Reading a nanobody interface on a bacterial exoribonuclease

The target is a 3'-5' exoribonuclease, or possibly one domain of it, from the bacterial candidate phyla. The site is a largely acidic surface where a strand runs beside a helix, with hydrophobic side chains among the glutamates. Every structure and binding effect here is a prediction from evaluating modelled interfaces, and nothing is measured.

Target sequence: MTFKPFTDNIIFYDTEFSSLDPYKGEIISIGAVKMNGEEFYCELEFDGEYSDWVKENLLYTLTAPKVSRAEAQELLLEFVGPNKPYMLAYVNQFDTIYTHKLFGGREVDRSPFYWLPLDFASVLVGLGYNPEVFKADDYTKLAKELGVPIKTGHTHNALDDAKFLREIYLALITKR

Starting nanobody: EVQLVESGGGLVQAGGSLRLSCVASGIDFSRSSLAWYRQPPGNERDWVATINRVTISYADSVKGRFTVSRDNAKNTLYLQMNSLEPEDTATYYCWDYRNYIWGQGTLVTVSS

Structure prediction before any mutation:
Amino acid sequence: MTFKPFTDNIIFYDTEFSSLDPYKGEIISIGAVKMNGEEFYCELEFDGEYSDWVKENLLYTLTAPKVSRAEAQELLLEFVGPNKPYMLAYVNQFDTIYTHKLFGGREVDRSPFYWLPLDFASVLVGLGYNPEVFKADDYTKLAKELGVPIKTGHTHNALDDAKFLREIYLALITKR
Amino acid sequence: EVQLVESGGGLVQAGGSLRLSCVASGIDFSRSSLAWYRQPPGNERDWVATINRVTISYADSVKGRFTVSRDNAKNTLYLQMNSLEPEDTATYYCWDYRNYIWGQGTLVTVSS
């Protein structure tokens, strides 16, 4: 099933967090991909507490040099640019709130993204797919149906996940 | 004031190599985020590679063949292109993320 998108001003976005607790969690890595395939990745310094799950399952995958939180803001602003693209993320609520927290958390205008987020899980619902079958290993079925290559046997960081999200999205749209 | 000037383009046979340069002036080069783009004849500009203070990233179509580097002393961004193919034929541009400035471009033609 396909659809015609209302805009191409979209950035595919995925983040890793220190915790799913909205009051404590902060971004620890960012992966972003523009519609044209342009990529961004950074890992962020964080001096707070990690959840036990993050300590055991995520930290070992974060092997790049870390940047300060201020530097991450600067680099992301440069990448995203001034045109307020829509952030498209799988379960966007986390990516959106933690990105706002990175940029100060007080006003939507401080984020480089447009205030209206695009939630890919909801896009799948609108197309008649069960979004629960498209997490992790369940992406295999959708990817096969759409002819999108499945990457197996390697560590998935936030950039890898954002790139995969873009491939699935592109297979679901009709050309504008 | 801000100026980017590409050079090093030319005609090369498939399988060959070429190094492009982009000389920047009017920017804080060592802290800048810069990219290479290319525009094949009759097509839109495609992203090739980006370098900033932290990372270097490449379009999938050029990974393993192209290498971006910079020389801060010369304010120069480089693109080393190896194993060139006819599909790499394009005008190559450098881009400055902070000032939204393009260079004038340098033409690369890869013959079969």

Numbering runs sequentially along each chain, without an antibody numbering scheme. The target's strand spans Gly37 to Tyr41, and its helix presents Glu71, Glu74, Leu75, Glu78 and Phe79. The nanobody meets the helix glutamates with Arg31 and Ser33 of CDR1, Arg53 of CDR2 and Arg98 of CDR3, while its framework Tyr37 and Trp47 face the strand. This design is the first running best, and all swaps are in the binder.

Trial 1 combines Ser33→Tyr, Val54→Leu and Tyr97→Trp, and the variant is expected to bind far less tightly than the running best. Originally Ser33 hydrogen bonds to target Glu78, Val54 in CDR2 rests against Val67 and Leu75, and Tyr97 in CDR3 hydrogen bonds to Glu38. The variant has no reliable docked model. All three replacements are larger, so crowding is plausible, but no single swap can be blamed.

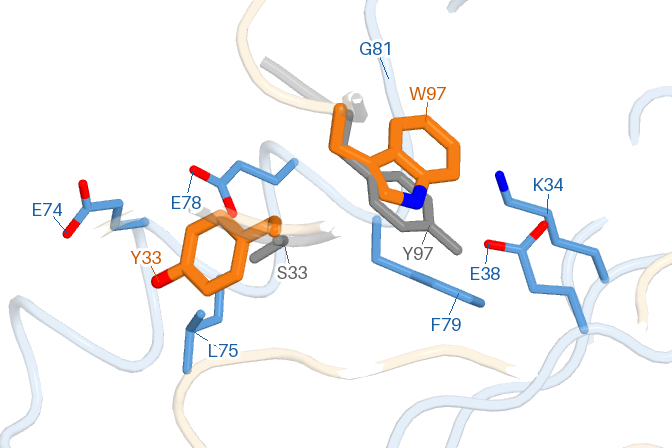
Tyr97→Trp and Ser33→Tyr overlaid on the earlier pose near target Glu38, Leu75 and Glu78, with old side chains gray, new ones orange and target residues blue. Here and below, any dashes link polar atoms that lie close in one sampled model; the text goes by what most predictions agree on, which may be fewer bonds.

Trial 2 gives the binder Arg53→Tyr, Ser57→Asn and Tyr97→Glu, and it is predicted to bind much worse. The model cannot place it with confidence. Arg53 gives up salt bridges to target Glu71 and Glu74, Ser57 only grazed Glu39, and the new Glu97 would face Glu38 and Glu78. Removing positive charge while adding negative charge probably suits this surface poorly.

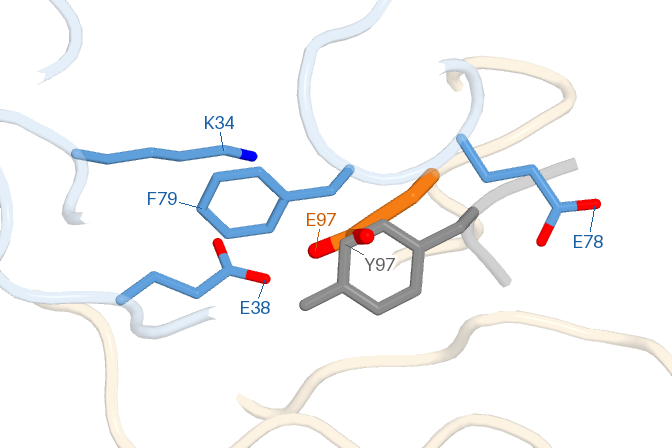
Tyr97→Glu beside target Lys34, Glu38, Glu78 and Phe79.

Trial 3 makes Thr55→Gln, Ser57→Leu and Tyr58→Leu in CDR2, after which the binder is predicted to hold on more tightly. All three old residues merely brush the target's strand. Now Gln55 lies against Tyr41 and Leu57 against Glu39 and Phe40, while Leu58 stays marginal. Better coverage of the strand seems to outweigh a lost salt bridge between binder Arg31 and target Glu74, though the credit cannot be divided. All three swaps carry forward.

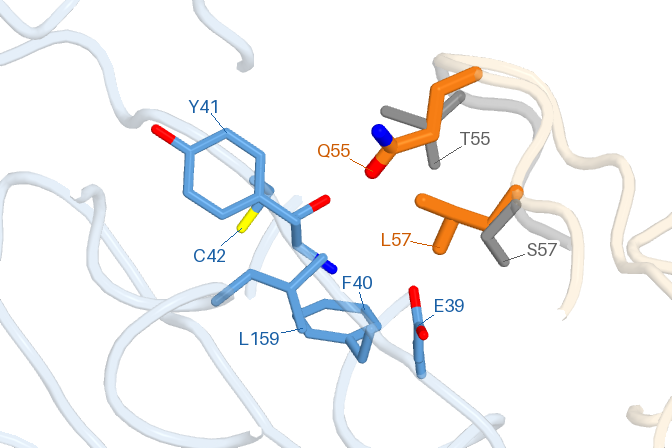
Ser57→Leu and Thr55→Gln along target Glu39, Phe40 and Tyr41.

Trial 4 is Gln55→Trp, and its predicted effect is to weaken binding. The indole keeps the contact with target Tyr41 and also reaches Cys42, so the contacts alone don't explain the loss. Such a bulky, rigid group may fit awkwardly here. Gln55 stays.

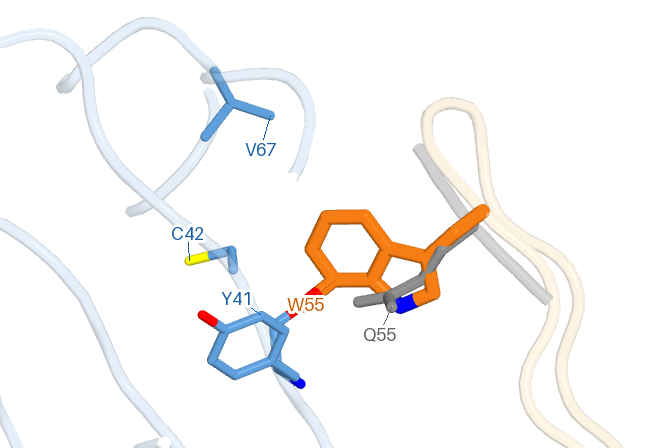
Gln55→Trp near target Tyr41, Cys42 and Val67.

In trial 5, the binder with Tyr100→Phe is expected to bind less avidly than the running best. Either ring at this CDR3 position sits against target Pro82, in the loop after the helix. Only the hydroxyl is gone, which suggests that a polar tip is useful here, although no hydrogen bond is seen for it. Tyrosine is kept.

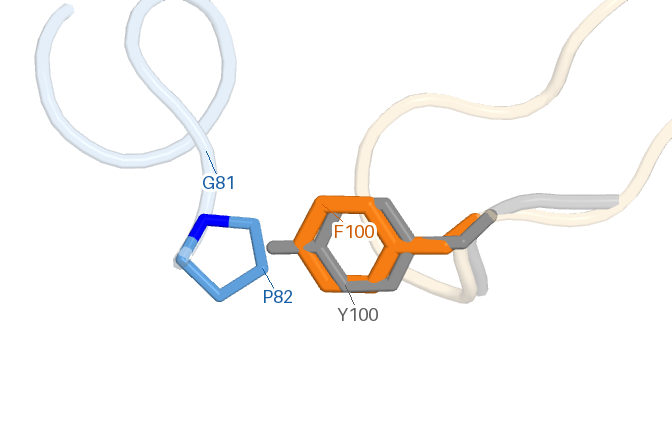
Tyr100→Phe next to target Gly81 and Pro82.

Trial 6 tests Arg53→Tyr alone, and the modelled variant is seemingly a weaker binder. Salt bridges to target Glu71 and Glu74 give way to a ring lying against Glu71 and Leu75. Binder Arg31 picks up a salt bridge to Glu71, but apparently that doesn't compensate. This end of the helix seems to reward positive charge over aromatic surface, and Arg53 remains.

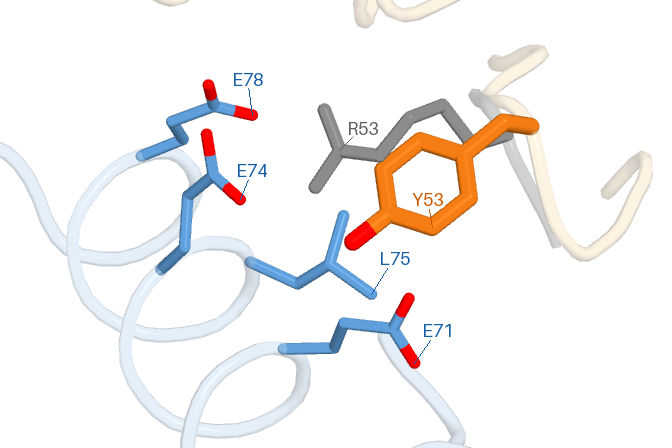
Arg53→Tyr facing target Glu71, Glu74, Leu75 and Glu78.

In trial 7, the Thr50→Ile variant is computed to bind far less tightly. Thr50, in CDR2, makes only glancing contact with target Glu38, yet the variant yields no trustworthy complex. So slight a contact doesn't account for this. Perhaps a larger, nonpolar side chain disturbs the polar surroundings of Glu38, where binder Tyr37 and Tyr97 both hydrogen bond. Thr50 is retained.

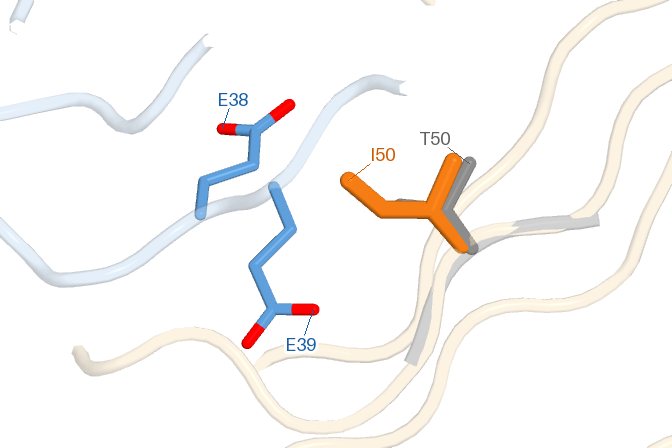
Thr50→Ile overlaid on the earlier pose beside target Glu38 and Glu39.

Trial 8 gives the binder Tyr100→Arg, and it is predicted to bind better. Arginine preserves the contact with target Pro82 and adds a hydrogen bond to the backbone of Glu78, despite coming near the similarly charged Lys34. Together with the phenylalanine result, this suggests a preference for a long side chain with a hydrogen-bonding end. Arg100 joins the running best.

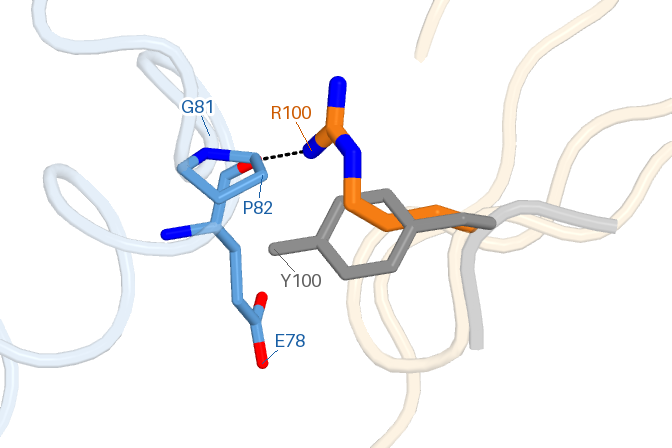
Tyr100→Arg with target Glu78, Gly81 and Pro82.

After Arg31→Gln, Leu57→Ile and Arg98→Tyr in trial 9, the binder is expected to hold on much more loosely. Beforehand, Arg31 only skims target Glu74, Leu57 covers Glu39 and Phe40, and Arg98 forms a salt bridge with Glu78. No dependable pose emerges afterwards. Losing two arginines against an acidic helix is a reasonable suspect, but isoleucine's different branching could also matter. None is kept.

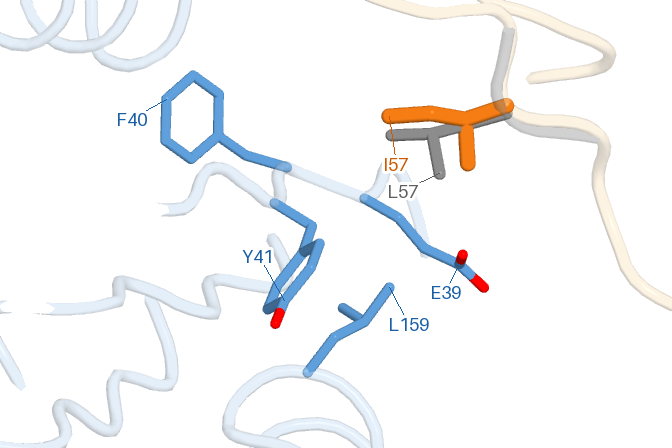
Leu57→Ile overlaid on the earlier pose near target Glu39, Phe40 and Tyr41.

Trial 10 is Ser33→Gln, which is predicted to strengthen binding. Glutamine keeps serine's hydrogen bond to target Glu78, and it also leans on Leu75 and hydrogen bonds to that residue's backbone. Its extra reach and amide probably let it engage more of the helix. Elsewhere, binder Val54 gains contact with Pro65 and Leu57 with Tyr41, while Arg53 no longer nestles against Glu71. Gln33 carries forward.

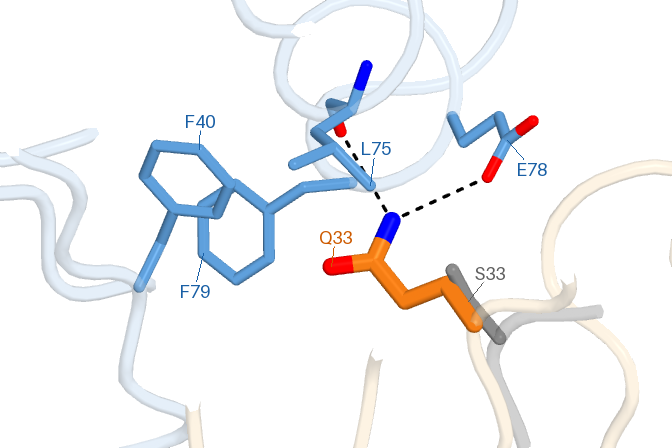
Ser33→Gln among target Phe40, Leu75, Glu78 and Phe79.

In trial 11, the binder with Tyr97→His is expected to bind about as avidly as the running best. Tyrosine hydrogen bonds to target Glu38 and lies against Glu38, Glu78 and Phe79. The smaller histidine keeps the hydrogen bond and the Glu78 contact, which appears sufficient. With no gain, Tyr97 stays.

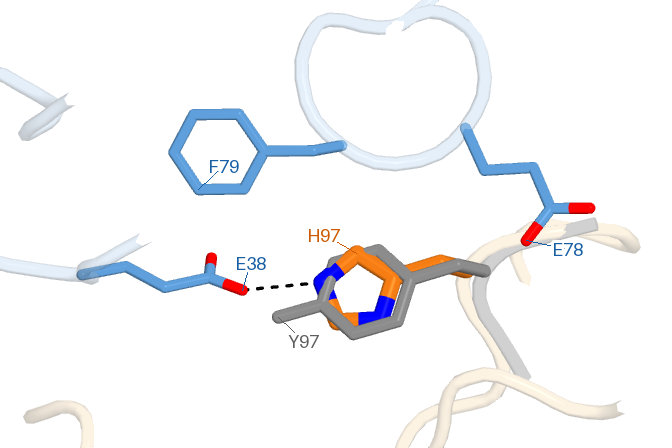
Tyr97→His near target Glu38, Glu78 and Phe79.

Trial 12 tries Tyr97→Phe, and the modelled variant seems no different as a binder. This is the opposite trade: the ring still contacts target Glu38, Glu78 and Phe79, but the hydrogen bond goes. Binder Arg100 also loses its bond to the Glu78 backbone, so neither bond looks essential. The running best is unchanged.

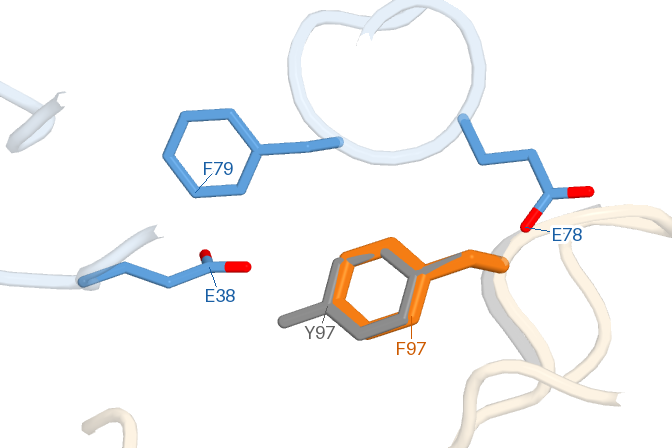
Tyr97→Phe beside target Glu38, Glu78 and Phe79.

In trial 13, the Leu57→Tyr variant is computed to bind less tightly. Tyrosine stays against target Phe40 and Tyr41 and adds a hydrogen bond to the Tyr41 backbone, but it leaves Glu39, and binder Arg100 loses its backbone bond. Satisfying the hydroxyl may pull the ring into a poorer position on the strand. Leu57 remains.

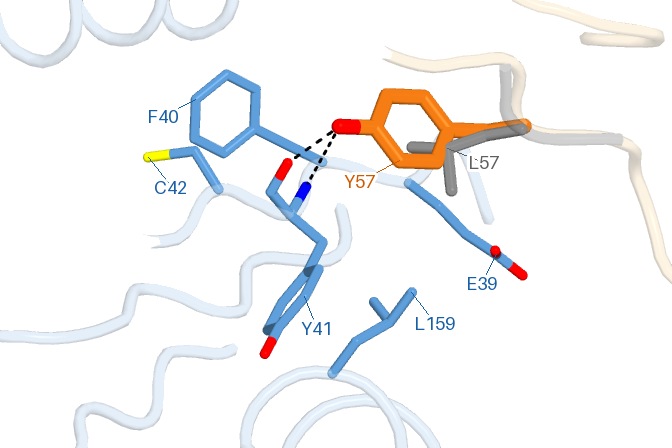
Leu57→Tyr along target Glu39, Phe40, Tyr41 and Cys42.

Given Leu57→Phe in trial 14, the binder is predicted to bind no differently. The ring retains target Glu39, Phe40 and Tyr41 and reaches Leu159, while binder Trp47 gains contact with Gly37. Arg100 again loses its backbone bond. Since a ring is tolerated, tyrosine's problem was probably its hydroxyl. Leucine is kept.

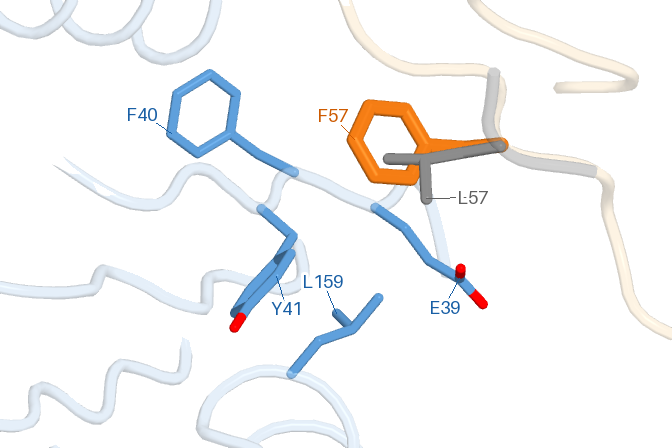
Leu57→Phe with target Glu39, Phe40, Tyr41 and Leu159.

After Leu57→Asp, Leu58→Glu and Tyr97→Lys in trial 15, the binder is predicted to hold on far more loosely, and no convincing complex forms in the model. The swaps would put two carboxylates near target Glu39, strip the hydrophobic cover from Phe40 and Tyr41, and remove the ring beside Phe79. Repulsion and lost packing could both contribute, and lysine's own effect is unknown. All are dropped.

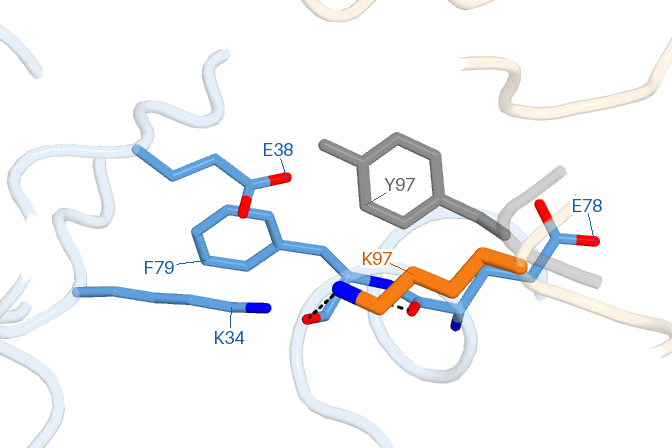
Tyr97→Lys near target Lys34, Glu38, Glu78 and Phe79.

Trial 16 makes Tyr97→Trp alone, which leaves predicted binding about as it is. The indole contacts target Glu38, Glu78 and Phe79 without tyrosine's hydrogen bond, and binder Tyr37 settles against Glu38. Tryptophan is thus unlikely to be the sole cause of the trial 1 result, although the background has since changed. Tyr97 stays.

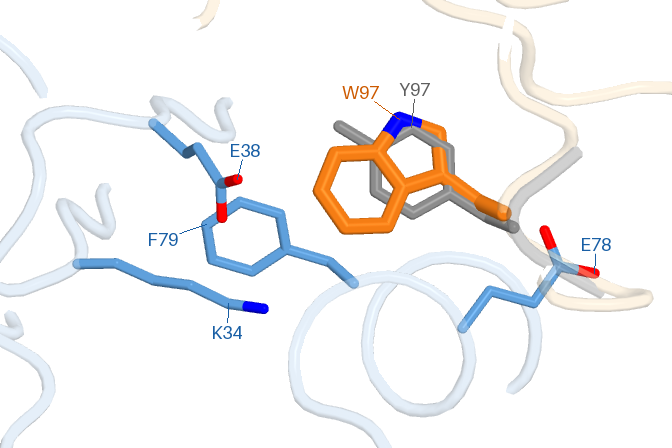
Tyr97→Trp among target Lys34, Glu38, Glu78 and Phe79.

In trial 17, the binder with Gln55→Leu is expected to bind about as avidly as the running best. Both side chains rest against target Tyr41, suggesting that moderate size matters more here than the amide does. Gln55 is retained.

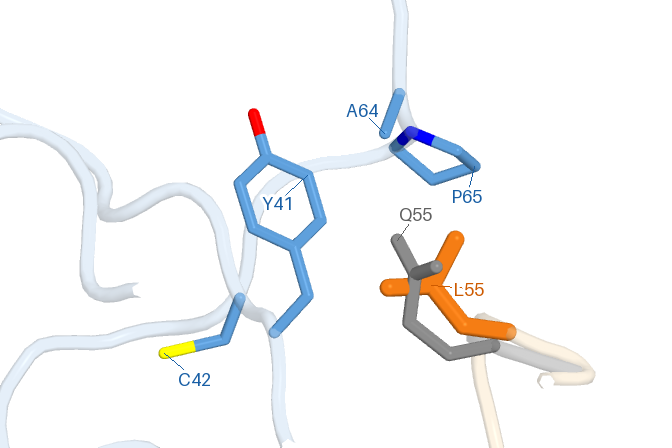
Gln55→Leu near target Tyr41, Cys42, Ala64 and Pro65.

The overall best is the trial 10 design, carrying Ser33→Gln, Thr55→Gln, Ser57→Leu, Tyr58→Leu and Tyr100→Arg. It is predicted to bind far better than the start, with a confidently modelled interface.

Final nanobody: EVQLVESGGGLVQAGGSLRLSCVASGIDFSRSQLAWYRQPPGNERDWVATINRVQILLADSVKGRFTVSRDNAKNTLYLQMNSLEPEDTATYYCWDYRNRIWGQGTLVTVSS

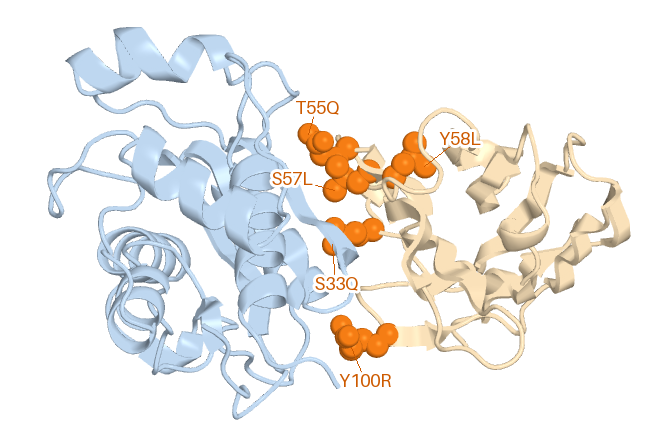
The whole final complex, with the target pale blue, the binder pale orange and the side chains that differ from the start as orange spheres.

Against the target's helix, the predictions favor positive and hydrogen-bonding side chains. Binder Arg53 pairs with Glu71, Gln33 engages Leu75 and Glu78, and Arg100 reaches Pro82 and the Glu78 backbone. Arg31 and Arg98 form salt bridges with Glu74 and Glu78, though neither is tested alone. Along the strand, the predictions favor leucine or phenylalanine at binder position 57 and a medium-sized glutamine or leucine at 55. Between strand and helix, position 97 accepts every aromatic residue tried.

They argue against tyrosine at 53 or 57, tryptophan at 55, phenylalanine at 100 and especially isoleucine at 50. Acidic residues facing the target's glutamates also look risky, although that evidence comes only from combined swaps.